Q: What surface of the target does this binder cover?

A: The target is a polymer-forming cytoskeletal protein from Neisseriales. The binder, a helical miniprotein of 77 residues, covers a hydrophobic N-terminal helix, a tryptophan-bearing loop and a face of strands rich in polar and charged side chains. All structures and binding outcomes here are computed predictions, not measurements.

Q: The target sequence is: MKIKHYLIMIMGLSSLVACGTISGSGDDNNQSANNNKSLWYVAPATISSGDQTLQNGKYSALTVGGDLTATQITVINDLQIESDASLTQVTVRDDSNVKGNLNATKCTFKDSTTIGGNISSIDTYFGNGIVFSGGSLMLSSRSKVIGNIVSKSTKPATIIIDKSTVKGNIQFTVAGGKVILQNKGKLIGQVTNGQIINQ

The starting binder, our initial running best, is: DDDDYEVLFKFEDEFDKLLEKHKNGGNFEEFVEEFVKLIKEFKKRMSKEFYETKFKQYLIEQMQFILVNFEKHLENQ

In silico complex, binder last:
Amino acid sequence: MKIKHYLIMIMGLSSLVACGTISGSGDDNNQSANNNKSLWYVAPATISSGDQTLQNGKYSALTVGGDLTATQITVINDLQIESDASLTQVTVRDDSNVKGNLNATKCTFKDSTTIGGNISSIDTYFGNGIVFSGGSLMLSSRSKVIGNIVSKSTKPATIIIDKSTVKGNIQFTVAGGKVILQNKGKLIGQVTNGQIINQ
Amino acid sequence: DDDDYEVLFKFEDEFDKLLEKHKNGGNFEEFVEEFVKLIKEFKKRMSKEFYETKFKQYLIEQMQFILVNFEKHLENQ
């Protein structure tokens, strides 16, 4: 097949679903060695020692030694971030571990999510529960959690379910935890070591 | 009948198989036809709202990824 035909068909597919801007990422500083000759997938394992800003990429695994700011990336296996994560339109197909805070918008965390700090979630899906150690977890704008939420905080934590759904149990390690349901927030499950506050 | 995210994840599995089948290039027209057929099949299994938001978002990301990879191929000859 001629390469010109590939370009026409890819642009046609983009028009069929929705128009989007295509841009290449310049942040492939620690590219894995095995580039496949295939025309439609690149899935390198990537390890970075510092802060990263990534966009429009697909990674077989991603380890970031500092902060991650990412837009429109997919991680097929595990995501490991040693500091804070600010993620928009990111999909992780296996486990996610963020040592710092997570800010997620329109993301999909398909398997287990472990966060060392606070979580702010907008329109984001968590497919196999959340373990977090910060003082607060905010789920907003049609976020959804399947599975249990476990607070590992040594202080009473607050979970806000705002126009969002949790299907699973919520467990606080220390007494005095709060689960605040607002704007049609929904919890299908029980709360241990905390109380439900309906607003 | 399936939860919308379960339908999306099943689509991902089928799309991964499609990508593997066509990993060496060759017949791009066949790939496009199979991709469109797969989209139409799975659109029927999800709510309209999920299709118009989450599923379309996923499709756009996949197409952008394919296009970026294709541009890199052109640069490398």

What happens with the binder replacements p.Glu29Asn, p.Val32Pro and p.Leu59Lys?

A: In helix 2, Glu29 grazes target Met1 and Val32 rests on target Met9; Leu59, in helix 3, has no stable target contact. Predicted affinity is lower, so the start stays. The variant has no reliable pose. Proline may disrupt the helix, but the replacements are not separated.

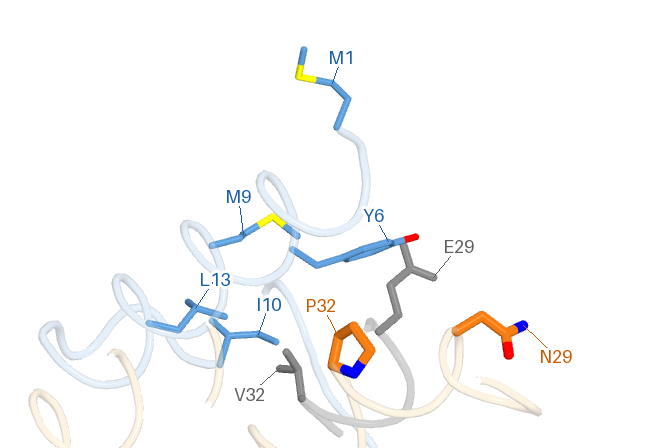
Binder p.Val32Pro and p.Glu29Asn are shown near target Met1 and Met9, with old side chains gray, new ones orange and target residues blue. Throughout, dashed lines are the polar contacts of just the one model drawn; only those that persist from model to model count as bonds in the text.

Q: What about p.Ile60Met?

A: Binder Ile60, in helix 3, makes no consistent contact with the target. Predicted affinity is about the same, and isoleucine stays. Methionine reaches target Val17 and Cys19 in a shifted pose, so added contact need not mean a gain.

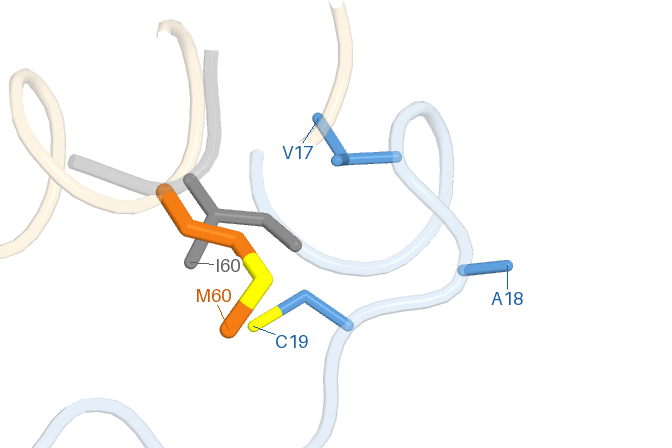
Binder p.Ile60Met is shown with target Val17, Ala18 and Cys19.

Q: How does p.Phe9Val fare?

A: Binder Phe9, in helix 1, lies against target Thr108, Lys110 and Tyr125. Valine gives lower predicted affinity and is dropped. No dependable pose emerges; a small, branched side chain probably cannot cover the patch that the ring spans.

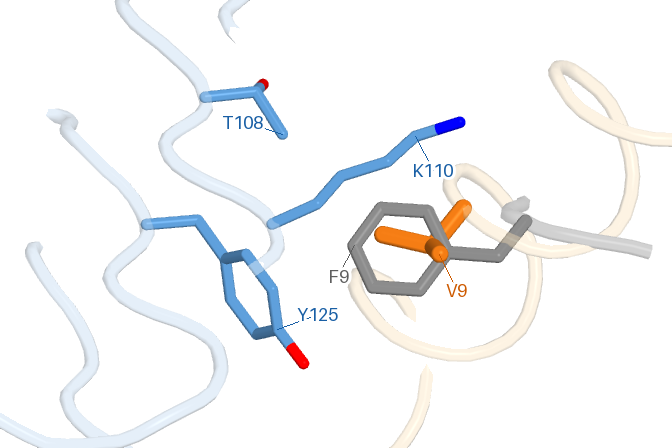
Binder p.Phe9Val is shown with target Thr108, Lys110 and Tyr125.

Q: And p.Gln62Asp?

A: Binder Gln62, in helix 3, only brushes target Lys58. Predicted affinity is lower, so glutamine remains. The variant's placement is uncertain. An acid near lysine looks attractive, but aspartate is shorter and less suited to a helix, which may outweigh its charge.

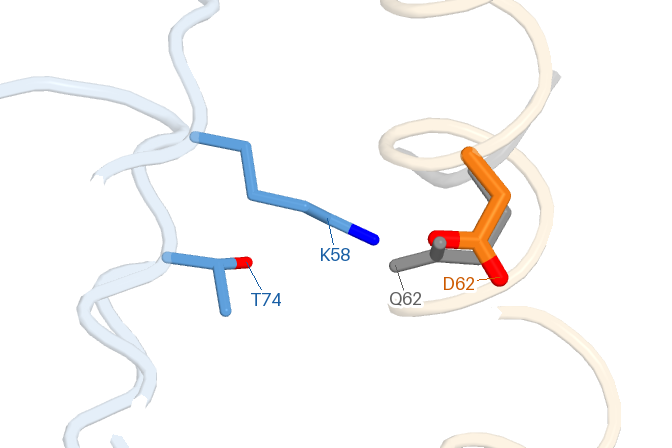
Binder p.Gln62Asp is shown with target Lys58 and Thr74.

Q: What does p.Ile66Gln do?

A: Binder Ile66, in helix 3, sits against target Trp40. This step lowers predicted affinity and is discarded. The complex has no clear arrangement, plausibly because a polar amide is a poor substitute for hydrocarbon against the indole ring.

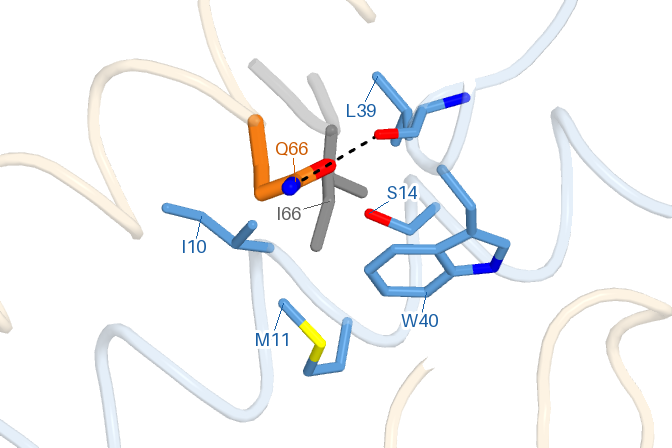
Binder p.Ile66Gln is shown with target Ile10, Leu39 and Trp40.

Q: What comes of combining p.Phe28Ile, p.Gln64Phe and p.Val68Ile?

A: Binder Phe28, in helix 2, contacts target Tyr6 and Ile10. In helix 3, Gln64 hydrogen-bonds to target Gln72, while Val68 has no regular target partner. Predicted affinity is essentially unchanged, and none is kept. The pose moves: Ile28 skims target Ile8, Phe64 meets target Asn56, and Ile68 remains unengaged. Gains and losses may cancel.

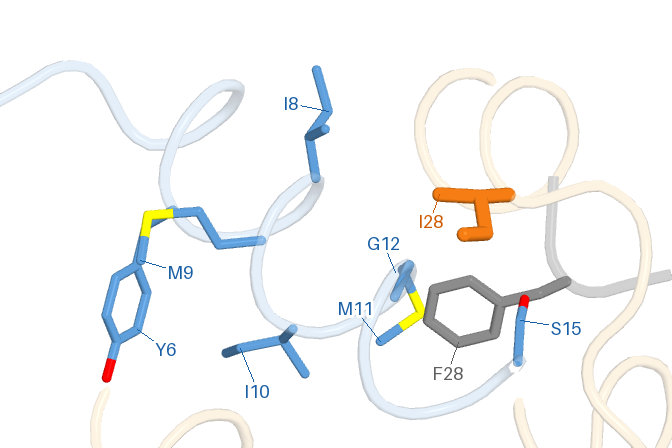
Binder p.Phe28Ile is shown with target Tyr6, Ile8 and Ile10.

Q: And p.Gly25Ala with p.Leu67Met?

A: Gly25, in a binder loop, lightly touches target Leu39, and Leu67, in helix 3, leans on target Ile10. Predicted affinity holds about level, so the running best stands. In an altered pose, alanine settles on target Leu39 and methionine on target Met11. Binder Ile66 loses target Trp40, perhaps offsetting the new packing.

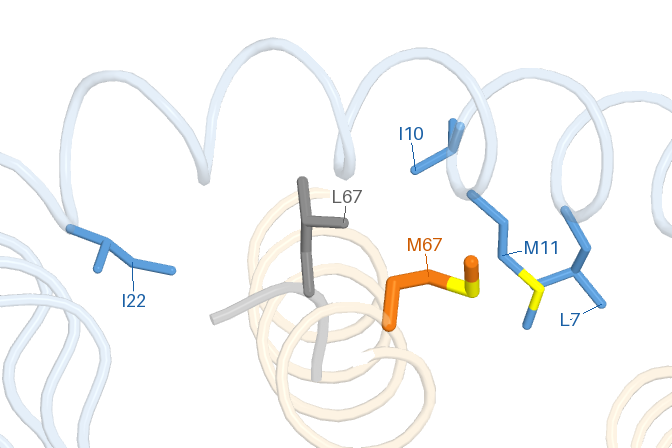
Binder p.Leu67Met is shown with target Ile10 and Met11.

Q: What about p.Gln62Ile with p.Met63Phe?

A: These helix 3 residues make glancing contacts, Gln62 with target Lys58 and Met63 with target Ile10 and Leu13. The pair has lower predicted affinity and is set aside. With no trustworthy pose, either lost polarity or added bulk could be responsible.

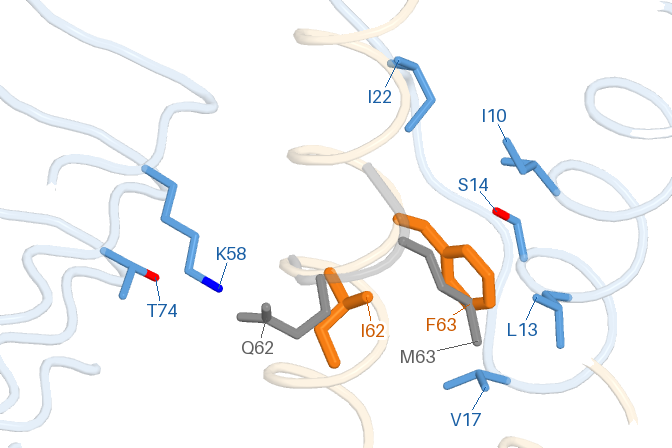
Binder p.Met63Phe and p.Gln62Ile are laid onto the earlier design's pose, with target Ile10, Leu13, Lys58 and Thr74.

Q: How does p.Leu19Phe turn out?

A: Binder Leu19, in helix 1, nestles against target Trp40 and hydrogen-bonds to it through its own backbone. Predicted affinity comes out lower, and leucine stays. The variant cannot be placed reliably; a rigid ring may be too bulky beside the tryptophan.

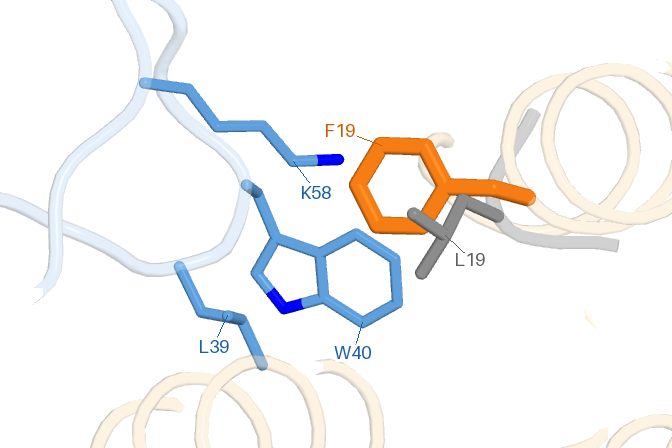
Binder p.Leu19Phe is shown with target Leu39, Trp40 and Lys58.

Q: What follows from p.Tyr5Arg and p.Gln57Asn?

A: Binder Tyr5, in helix 1, lies on target Tyr125. Gln57, in helix 3, rests against target Lys106 and hydrogen-bonds to its backbone. Together the replacements lower predicted affinity, and neither is retained. The pose is unresolved. Losing aromatic packing or shortening the amide's reach could each matter.

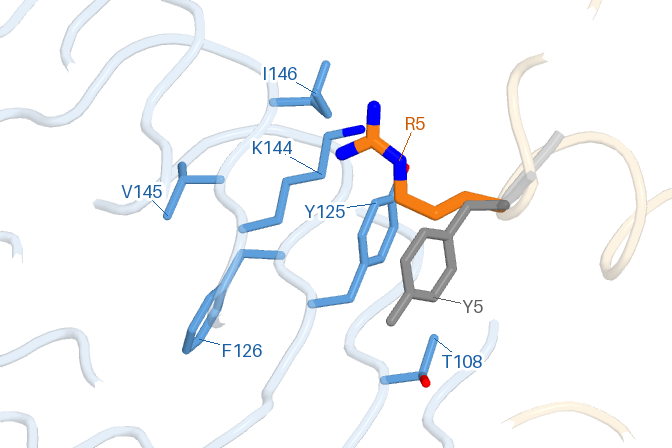
Binder p.Tyr5Arg is laid onto the earlier design's pose, with target Tyr125, Lys144 and Ile146.

Q: And p.Asp16Thr?

A: Binder Asp16, in helix 1, forms a salt bridge with target Arg93. With threonine, predicted affinity is lower, so aspartate remains. No firm pose results, and the missing negative charge is a likely cause.

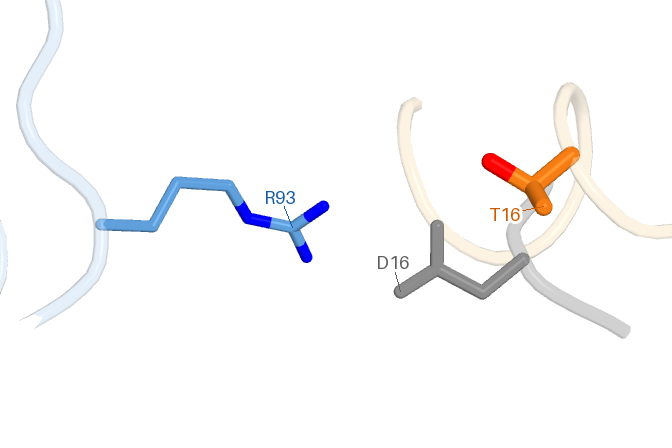
Binder p.Asp16Thr is shown with target Arg93.

Q: What about p.Glu12Met?

A: Binder Glu12, in helix 1, forms a salt bridge with target Lys110. Predicted affinity is far higher, and this becomes the running best. Methionine lies against target Thr91 and Arg93, and the pose shifts. New salt bridges join binder Asp13 to target Arg93 and binder Asp16 to target Lys58. Binder Gln62 gains a hydrogen bond to target Thr74, while binder Asn69 leaves target Leu39. A flexible nonpolar chain probably suits the carbon portions of threonine and arginine, seating the binder where its polar groups pair better.

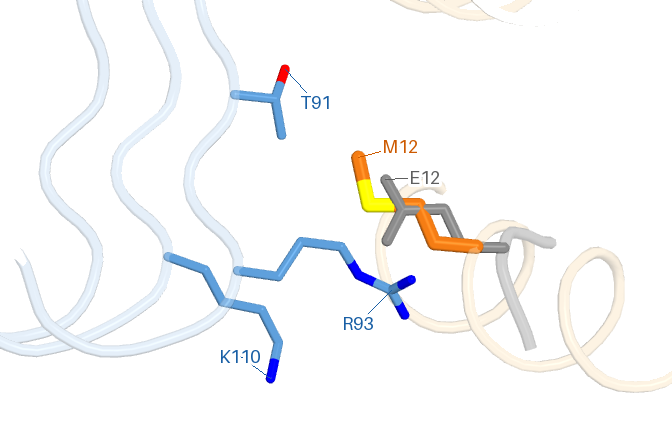
Binder p.Glu12Met is shown with target Thr91, Arg93 and Lys110.

Q: On that background, what do p.Lys10Glu and p.Glu61Gln do?

A: Binder Lys10, in helix 1, has no lasting target contact; Glu61, in helix 3, rests on target Gln72. This step gives higher predicted affinity, and both carry forward. Glu10 stays unengaged, while Gln61 keeps its packing and hydrogen-bonds to the backbone of target Gln89. As the pose adjusts, binder Phe65 and Asn69 gain target Trp40, binder His22 loses its packing there, and Phe65 leaves target Tyr41. An amide can donate a hydrogen bond that a carboxylate cannot, which may help, though neither replacement is tested alone.

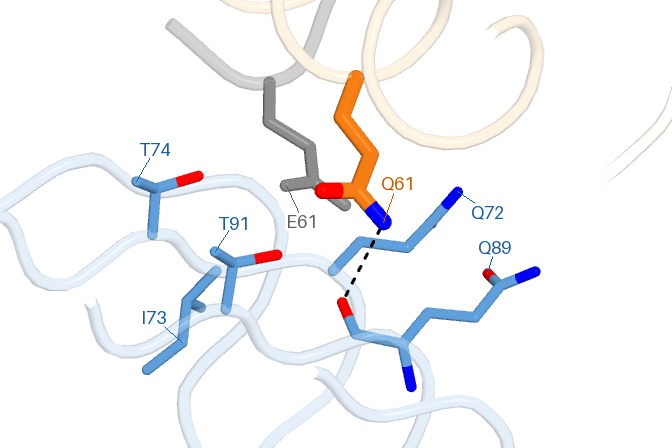
Binder p.Glu61Gln is shown with target Gln72, Thr74 and Gln89.

Q: How about p.Asp1Glu, p.Glu29Lys and p.Phe65Trp?

A: Asp1, at the binder's tip, grazes target Lys144, and Glu29 now brushes target Ser14. Phe65, in helix 3, contacts target Trp40 and Lys58. Predicted affinity is higher, so all three join the running best. Glu1 keeps the faint contact and Lys29 has no steady partner, while Trp65 retains the old ring's partners and adds target Val42 and Gly57. Binder Phe28 gains target Val17 and Ala18, and binder Gln64 hydrogen-bonds to target Gln72. The larger ring plausibly fills the space between loop and strand, but the gain belongs to the set.

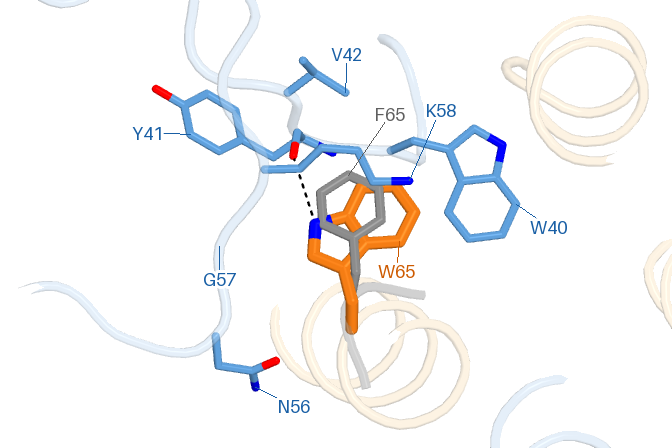
Binder p.Phe65Trp is shown with target Trp40, Val42, Gly57 and Lys58.

Q: What does p.Phe35Trp do?

A: Binder Phe35, in helix 2, sits on target Leu7. Predicted affinity is far lower, and phenylalanine stays. Tryptophan meets target Ile10 and Leu13 in a changed pose. Binder Phe28 trades target Ser14, Val17 and Ala18 for Tyr6. The extra bulk seems to disturb the fit along the target helix, despite new backbone hydrogen bonds from binder His22 and Lys29.

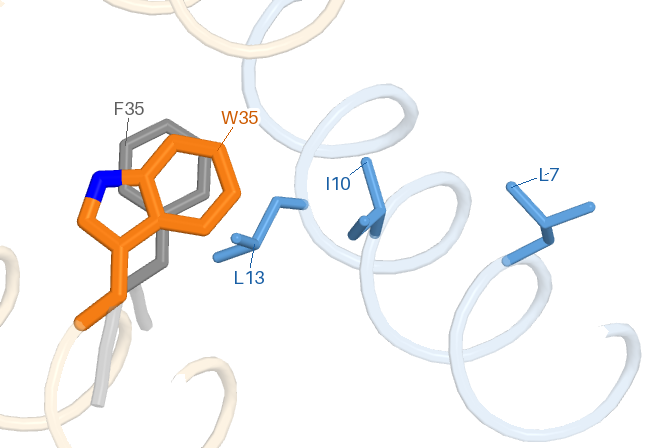
Binder p.Phe35Trp is shown with target Leu7, Ile10 and Leu13.

Q: And p.Leu19Ile with p.Lys23Arg?

A: Binder Leu19 has its packing and hydrogen bond with target Trp40, and Lys23, in a binder loop, pairs backbone to backbone with target Leu39. The result is lower predicted affinity, so neither is adopted. Ile19 keeps the packing without the hydrogen bond, and Arg23 merely skims the target loop. The binder shifts: Trp65 and Asn69 gain target Tyr41, Phe28 swaps target Ala18 and Leu39 for Trp40, and Phe35 loses target Leu7. The lost backbone bonds may explain the drop, with either replacement a possible cause.

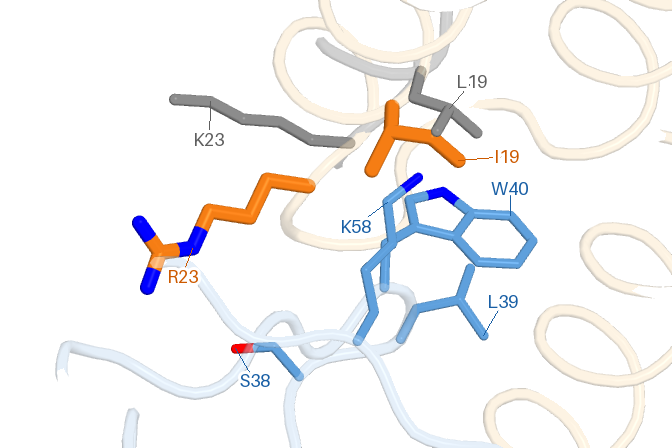
Binder p.Lys23Arg and p.Leu19Ile are shown with target Ser38, Leu39 and Trp40.

Q: How does p.Phe35Met fare?

A: It replaces the binder ring resting on target Leu7. Predicted affinity is about the same, leaving the running best in place. Methionine only grazes target Leu7 and Ile10, suggesting that avoiding excess bulk matters more here than close packing.

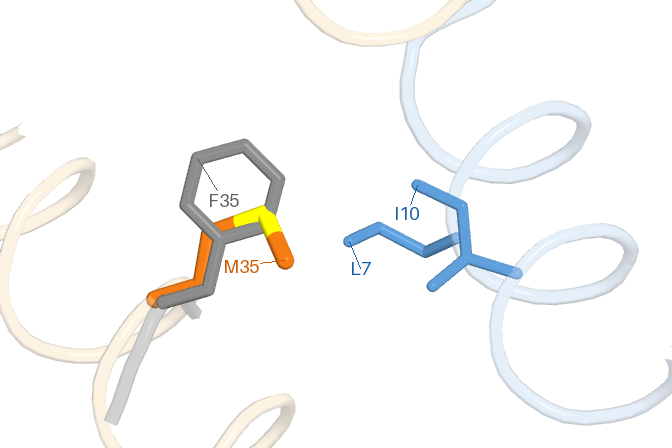
Binder p.Phe35Met is shown with target Leu7 and Ile10.

Q: Which design is best overall?

A: The one carrying p.Asp1Glu, p.Lys10Glu, p.Glu12Met, p.Glu29Lys, p.Glu61Gln and p.Phe65Trp. Its predicted affinity is far higher than the start's, and its interface is modelled with confidence.

Its sequence is: EDDDYEVLFEFMDEFDKLLEKHKNGGNFKEFVEEFVKLIKEFKKRMSKEFYETKFKQYLIQQMQWILVNFEKHLENQ

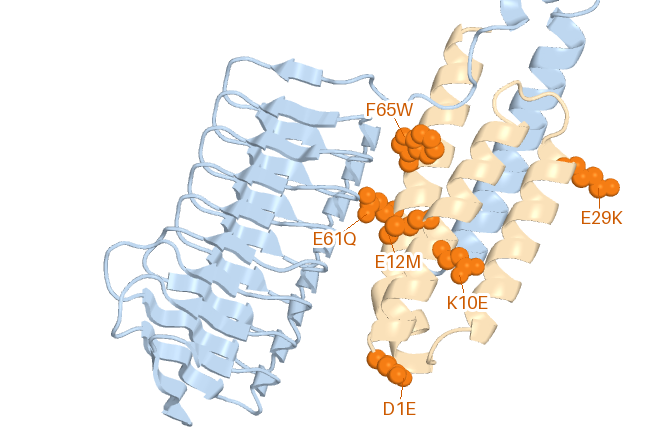
The whole final complex is shown with the target pale blue, the binder pale orange and side chains that differ from the start as orange spheres.

Q: What does this target want from a binder?

A: On the strand face, the predictions favor nonpolar packing surrounded by polar partners. Binder Met12 against target Thr91 and Arg93 is the only gain traced to a single replacement. Binder Phe9 supplies a ring near target Tyr125, as does Tyr5, and binder Asp13 and Asp16 supply acids for target Arg93. Glutamines at binder positions 57, 61, 62 and 64 provide hydrogen bonds, although only position 62 is tested alone.

Around target Trp40, the predictions favor binder Leu19 and Ile66, with intact backbone bonds to the target loop. Binder Trp65 fits there too, on the evidence of a combined step. Along the target helix, the best design offers a hydrophobic surface that includes Phe28, Met63, Leu67 and Phe70, while position 35 accepts phenylalanine or methionine.

The predictions argue against larger rings at binder positions 19 and 35, valine at 9, losing the acid at 16, aspartate at 62 and a polar amide at 66. Proline within helix 2 is also suspect, though its effect is not isolated.